The target was a bacterial PUA domain-containing protein, possibly a single domain of it, with the sequence: LKTKGSMMIDTGAVAALHLGKSLLSVGVTGIEGDFHKGDAICILNTDKHEIARGLTNYAASDAKKIMGHKSSAFENILGYGGCAEMIHRDDLVLHAGKKS

The starting nanobody (VHH), numbered sequentially along its chain, was: QVQLVESGGGLVQAGGSLRLSCAASRSISDILSMGWYRQAPGKQRELVADISIFGITAYADSVKGRFTIARDNAKNTAYLQMNSLKPEDTAVYYCNAFILDDDGYRLWGQGTQVTVSS

The predicted pose of the binder on its target:
């Protein structure tokens, strides 16, 4: 699976992913790359280690505008209504924490 | 509404230590992470340390080995032990909490001044 960019997330968002939750924009701290809705992206922890991959619900430009904000603010920020999640849990693959 | 109650901080000589505390005023849901950001005059706010509900920590490179973050989940309280303080650590330190609900949101403390004199 080729990726088109990355999202850096904080420890709260990492914890949410381990709980089987979607990636929310409020936990996104950085965006890199030029990607479109539906593109695969790397999800990086604060040490820039890849912990997951997923399909983004937002292009890079929109993701940068909404990162750090809760979903109730998205329409005001973007001018359109969209998905509440940055990446839905069904489109997200966590890397295993334990190596065999 | 939930508020973050910060304590600690102040003036300390270089090489000294301080301990910051941050407690949620009420427990209404699990706090996924707690931590501190800092901002010095003329600089951008930067992450200092962060700890998740699972104990996963993150530190800025500039504080690794000197600062330790810990969390008491039962009290919804985080502690930042700051050792070997340097003048460049001088800043306002803001406690932060990431609270999961339907949308997820962040709370910020009012900030605590830390001043390290040479």
């Amino acid at each position: 699976l080729k990726t088109k960019g990355s999202m850096m997330i904080d420890t709260g968002a990492v914890a949410a992913l381990h709980l089987g939750k979607s990636l929310l924009s409020v936990g996104v701290t950085g965006i890199e790359g030029d990607f479109h809705k539906g593109d695969a992206i790397c999800i990086l922890n604060t040490d820039k280690h890849e912990i997951a991959r997923g399909l983004t619900n937002y292009a890079a430009s929109d993701a940068k505008k909404i990162m750090g904000h809760k979903s109730s603010a998205f329409e005001n920020i973007l001018g359109y209504g969209g998905c509440a999640e940055m990446i839905h849990r069904d489109d997200l693959v966590l890397h295993a924490g334990k190596k065999s | 509404q939930v508020q973050l109650v910060e304590s600690g901080g102040g003036l300390v000589q270089a090489g000294g230590s301080l301990r910051l505390s941050c407690a949620a005023s009420r427990s209404i849901s699990d706090i996924l992470s707690m931590g501190w950001y800092r901002q010095a005059p003329g600089k951008q706010r930067e992450l200092v340390a962060d700890i998740s509900i699972f104990g996963i920590t993150a530190y800025a490179d500039s504080v690794k080995g000197r600062f330790t973050i810990a969390r008491d989940n039962a009290k919804n309280t985080a502690y930042l032990q700051m050792n070997s303080l340097k003048p460049e650590d001088t800043a306002v330190y803001y406690c932060n909490a990431f609270i999961l609900d339907d949308d997820g949101y962040r709370l910020w403390g009012q900030g605590t001044q830390v001043t390290v004199s040479s």

All structures and binding changes were predicted by a computational model, and none was measured.

The first round tested S52K in the binder's CDR2, where the serine lay against target T11. The mutation seemed, in the prediction, to diminish affinity sharply relative to the starting design. The variant could not be placed reliably on the target, suggesting that a long, charged side chain did not fit so close to the helix carrying T11.

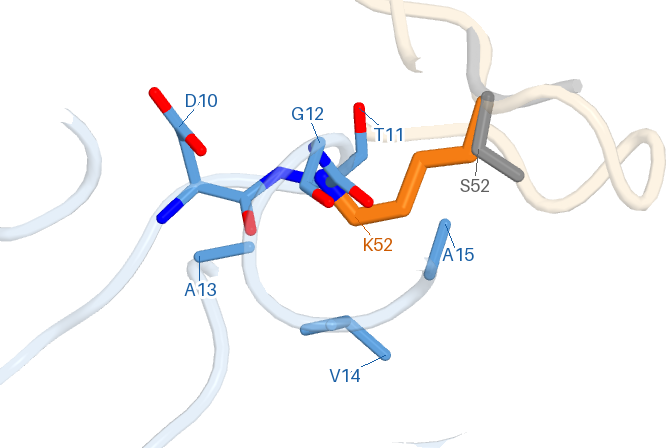
S52K, with the variant laid onto the earlier design's pose, beside target residues D10 to A15 (old side chain gray, new one orange, target residues blue). Only one of the repeated predictions is pictured each time, with dashes for its possible hydrogen bonds; only those that persist from model to model count as bonds in the text.

S52N replaced the same serine next to target T11. By the model's reckoning, this variant was a stronger binder than the starting design. The asparagine kept the T11 contact, hydrogen-bonded to that residue's backbone and reached target A15. A short amide apparently spanned the gap without crowding it. The variant became the parent, the design on which subsequent mutations were made.

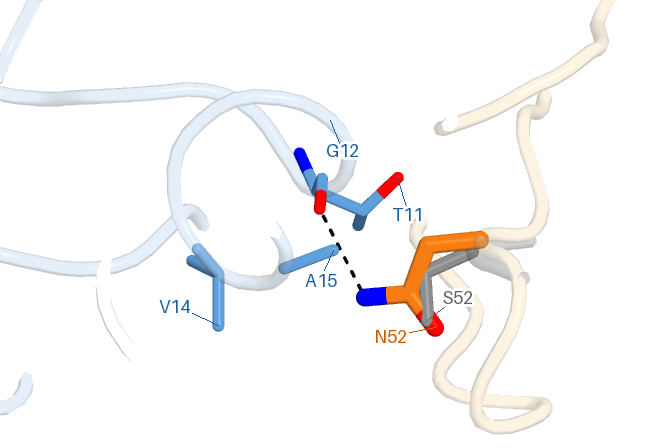
S52N with target residues T11, G12, V14 and A15.

In CDR3, G104I added a branched side chain where the binder's glycine had only grazed target L24, V26 and K70. This pushed predicted binding downward. The isoleucine rested against target K21 and L24, but binder F98 lost its contact with target G27, and binder D103 its hydrogen bond to target S71. The bulk may have displaced the loop, and the mutation was dropped.

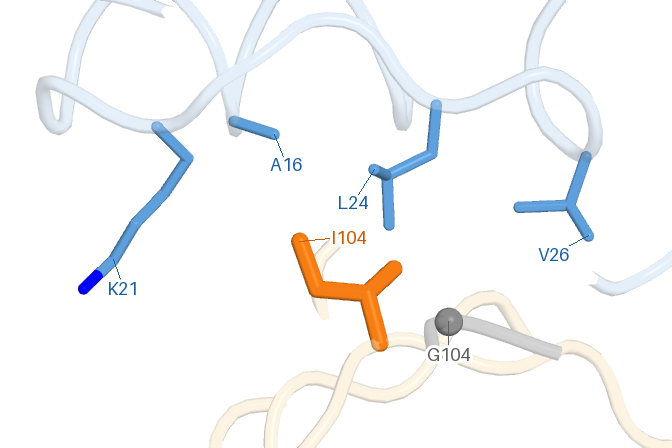
G104I with target residues A16, K21, L24 and V26.

The next change, G104Q, put a polar side chain at the same lightly engaged position. The computed outcome was essentially no change in binding. The glutamine touched target L24 and hydrogen-bonded to the backbone of target S22, while binder L32 gained a contact with target A15. The D103 bond to target S71 was again lost, so gains and losses probably cancelled. The parent kept its glycine.

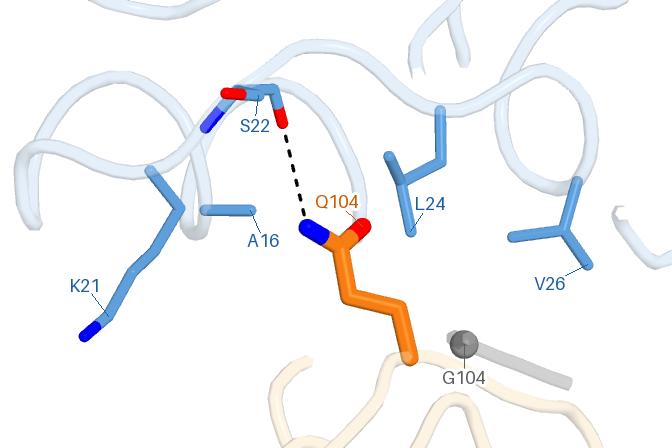
G104Q with target residues A16, K21, S22, L24 and V26.

D50L removed a CDR2 aspartate that lay against target T11 and hydrogen-bonded to it, close to the like charge of target D10. The model called binding greatly weakened relative to the parent, and gave no dependable arrangement of the complex. Leucine cannot form that hydrogen bond, which presumably mattered more than any relief of charge repulsion. D50 was retained.

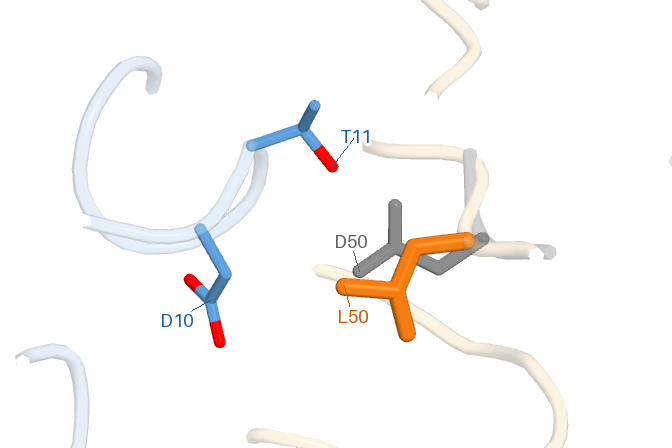
D50L with target residues D10 and T11.

Binder L100, in CDR3, leaned on target K21 and was changed to aspartate. After L100D, the nanobody was expected to bind about as before. The aspartate also touched K21, but no salt bridge appeared despite the opposite charges. This contact seemed indifferent to which of the two side chains supplied it, and the leucine stayed.

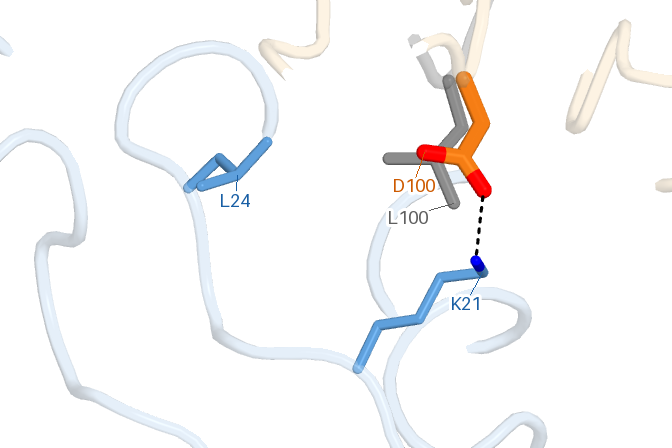
L100D with target residues K21 and L24.

Y105M replaced a CDR3 tyrosine that only brushed target V26. The mutation appeared to diminish predicted affinity and was not kept. The methionine made the same faint contact, so the interface offered no explanation for the decline.

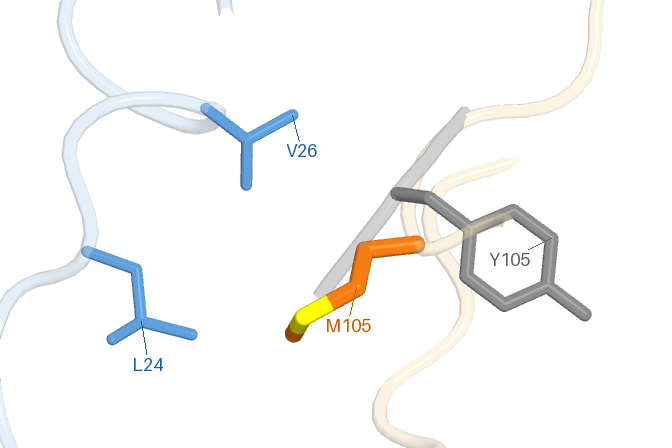
Y105M with target residues L24 and V26.

N52D altered the binder asparagine that bonded to the backbone of target T11 and contacted T11 and A15. By the model's reckoning, the variant was a far weaker binder than the parent, with no well-defined position on the target. Aspartate has nearly the shape of asparagine, but its side chain cannot donate a hydrogen bond, and it added negative charge near binder D50 and target D10. Either could have been responsible.

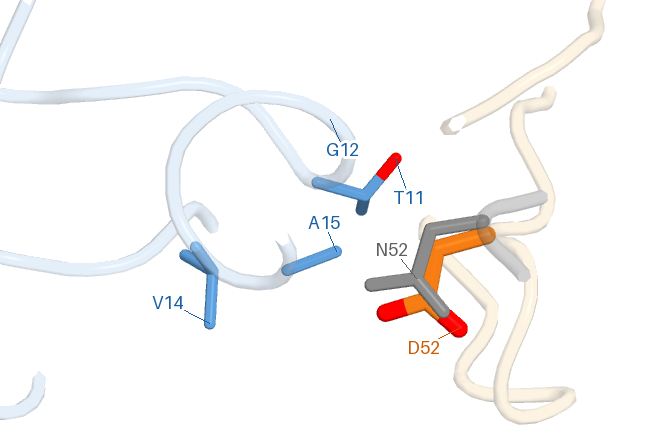
N52D with target residues T11, G12, V14 and A15.

N52Q lengthened the same side chain, which met target T11 and A15, by one methylene group. This drove modelled binding steeply downward, and again no reliable complex emerged. Because the amide was preserved, the result pointed to a limit on length, consistent with the earlier lysine. N52 remained in the parent.

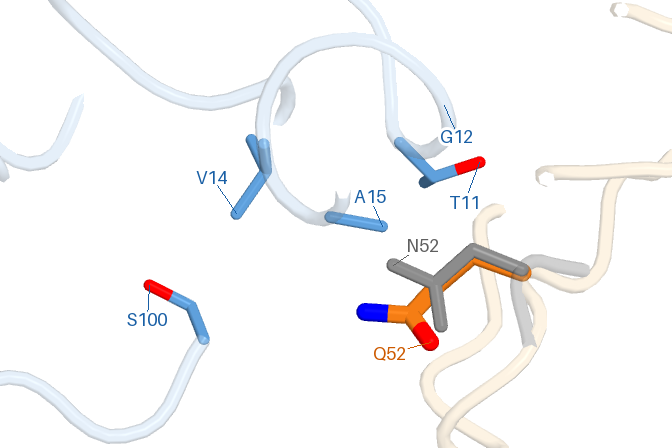
N52Q with target residues T11, G12, V14, A15 and S100.

A58N was made in CDR2, where the binder's alanine sat against target T46. The predicted outcome was an improvement in binding. The asparagine contacted the same residue and showed no new hydrogen bond. A larger, polar side chain may have suited the threonine better, although the contacts did not establish this. The variant became the new parent.

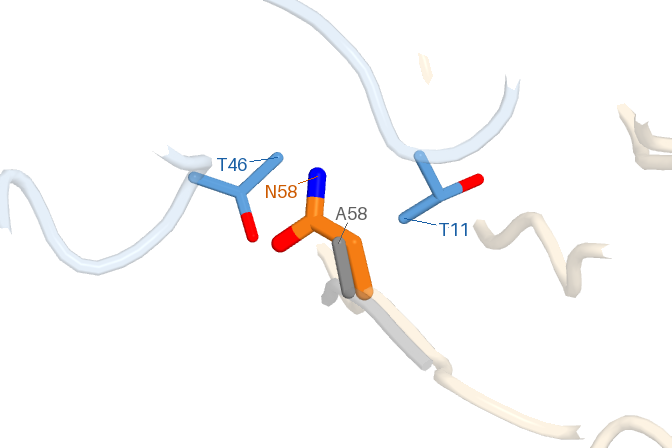
A58N with target residues T11 and T46.

Y105V substituted a small branched residue for the binder tyrosine, which in this parent skimmed target V26 and K70. Binding was computed to be weaker than in the parent. The valine kept only a marginal contact with K70. So little was lost at the interface that the ring may have mattered more for the shape of CDR3, and the tyrosine was kept.

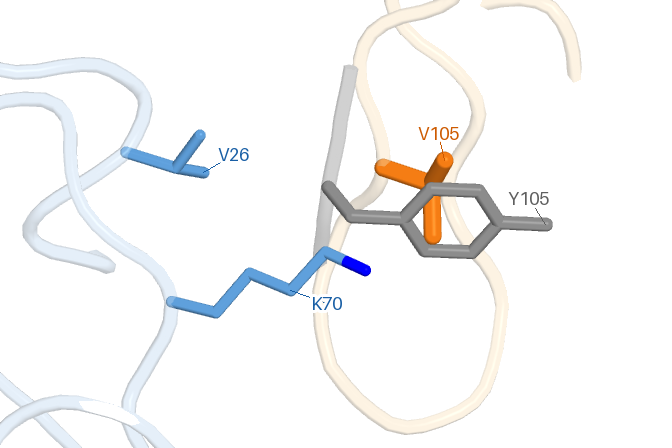
Y105V with target residues V26 and K70.

Binder R106, in CDR3, formed a salt bridge with target D10 and lay against target V26. After R106K, the nanobody was predicted to bind more tightly. The lysine preserved both interactions, and binder F98 gained a contact with D10. The slimmer cation may have let the phenyl ring settle closer while still pairing with the acid. R106K was carried forward into the parent.

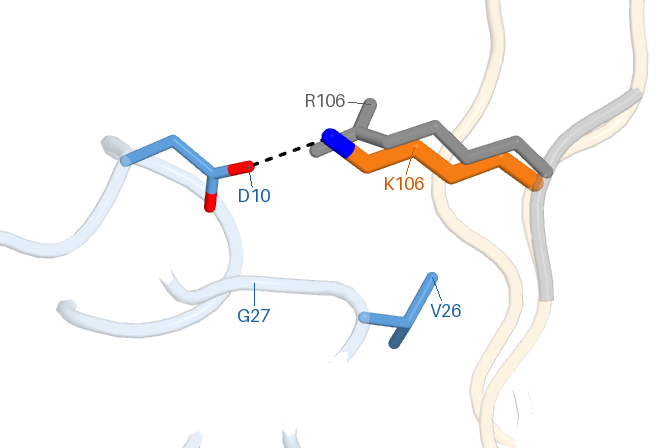
R106K with target residues D10, V26 and G27.

In CDR1, L32F enlarged a binder leucine that rested on target G12 and A16. In the model, the mutation seemed to reduce affinity severely. The phenylalanine extended its contacts to target A15 and L19, but binder F98 lost touch with target D10 and G27. The ring probably propped the binder away from the surface beneath F98, and the leucine was retained.

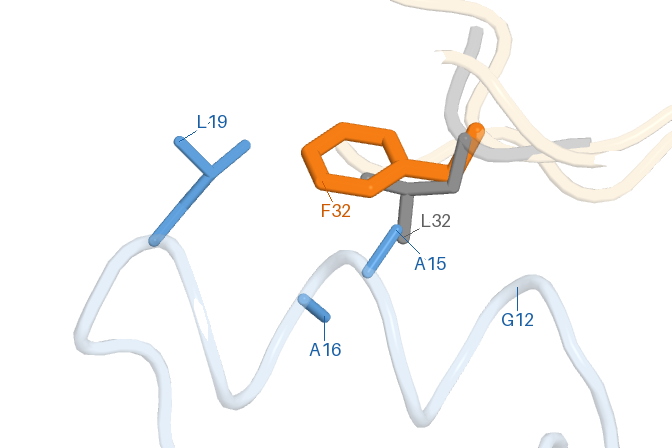
L32F with target residues G12, A15, A16 and L19.

S33L changed the neighbouring CDR1 serine, which only just reached target T11 and G12. By the model's estimate, the variant was a weaker binder than the parent. The leucine pressed against target D10, T11 and G12, while binder D50 no longer nestled against T11. The added bulk likely intruded on an existing interaction, and the mutation was discarded.

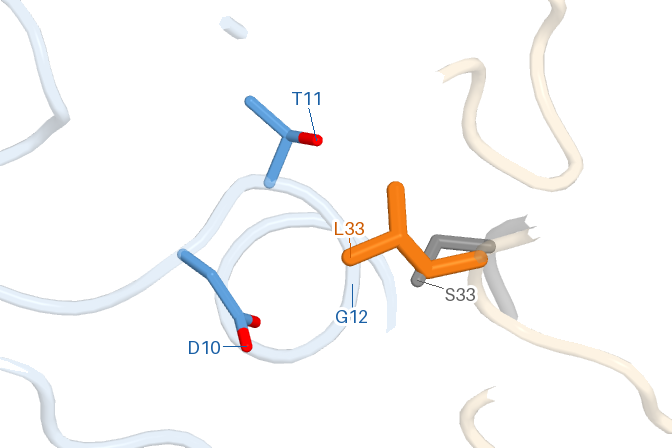
S33L with target residues D10, T11 and G12.

F54L removed the CDR2 ring that covered target A15 and L19. This moved predicted binding in neither direction. The leucine kept the A15 contact and exchanged L19 for target H18, suggesting that this face of the helix accepted either an aromatic or an aliphatic side chain. The parent was left unchanged.

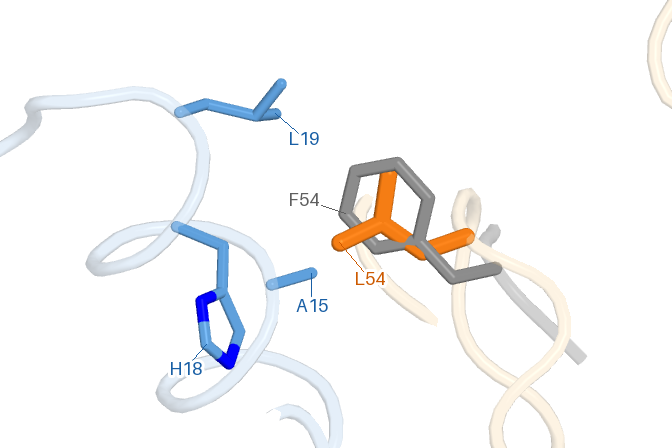
F54L with target residues A15, H18 and L19.

Y105K placed a positive charge at the binder position that lightly touched target V26 and K70. The computed outcome was a decline in binding. The lysine made no persistent contact with the target, although binder L32 gained one with target A15. Repulsion from K70 was possible, but the uncharged replacements had also fared worse, so loss of the tyrosine itself was the simpler inference. The mutation was not adopted.

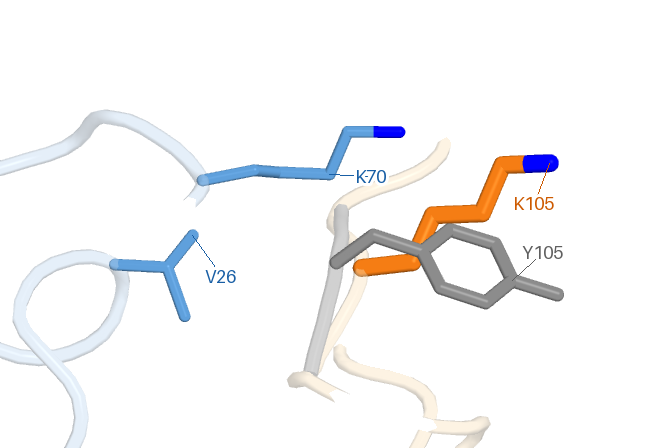
Y105K with target residues V26 and K70.

S33H introduced an imidazole ring in place of the binder serine that grazed target T11 and G12. The model judged binding to be much weaker than in the parent. The histidine contacted target D10 and G12 and hydrogen-bonded to T11 and the G12 backbone, so the contacts alone did not account for the loss. Together with S33L, the result suggested that there was too little room for a large side chain, and the serine stayed.

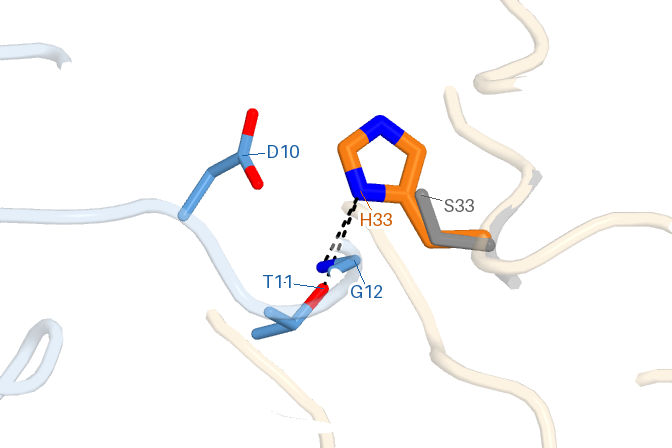
S33H with target residues D10, T11 and G12.

The best design overall combined S52N, A58N and R106K. It had a confidently modelled interface and was predicted to bind far better than the starting nanobody. Its sequence was: QVQLVESGGGLVQAGGSLRLSCAASRSISDILSMGWYRQAPGKQRELVADINIFGITNYADSVKGRFTIARDNAKNTAYLQMNSLKPEDTAVYYCNAFILDDDGYKLWGQGTQVTVSS

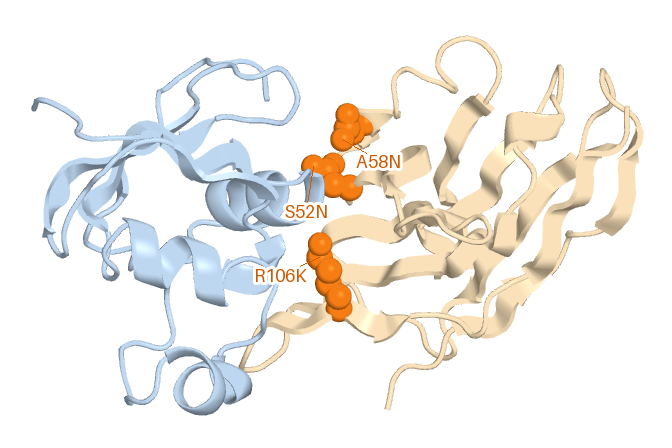
The whole final complex, with the target in pale blue, the binder in pale orange and the side chains that differ from the start as orange spheres.

The predictions favored a close polar fit around target T11. Binder position 50 called for its hydrogen-bonding aspartate, despite the nearby target D10. Position 52 did best with a short, neutral amide that could reach the T11 backbone, whereas longer or charged side chains were strongly disfavored. Target D10 was paired with a cation at position 106, where lysine was preferred to arginine, and target T46 was better served by asparagine than alanine at position 58.

Nonpolar side chains covered much of the remaining site. Binder F98 spanned target D10, G12, A13, V26 and G27, while L32 lay on target G12 and A16, and F54 on target A15 and L19. At the margins, binder I56 met target S100, binder L100 met target K21, and D103 hydrogen-bonded to target S71. F98, I56 and D103 were never mutated, so their importance could only be inferred from their contacts. Position 54 tolerated leucine and binder position 100 tolerated aspartate, neither with a predicted gain.

The predictions argued against added bulk at binder positions 32 and 33, which faced the small residues of the target helix, and against replacing Y105 despite its slight contact. Neither side chain tried at position 104 improved on glycine. Larger residues often made new contacts while disturbing those of D50, F98 or D103, and the model favored modest substitutions that left these interactions in place.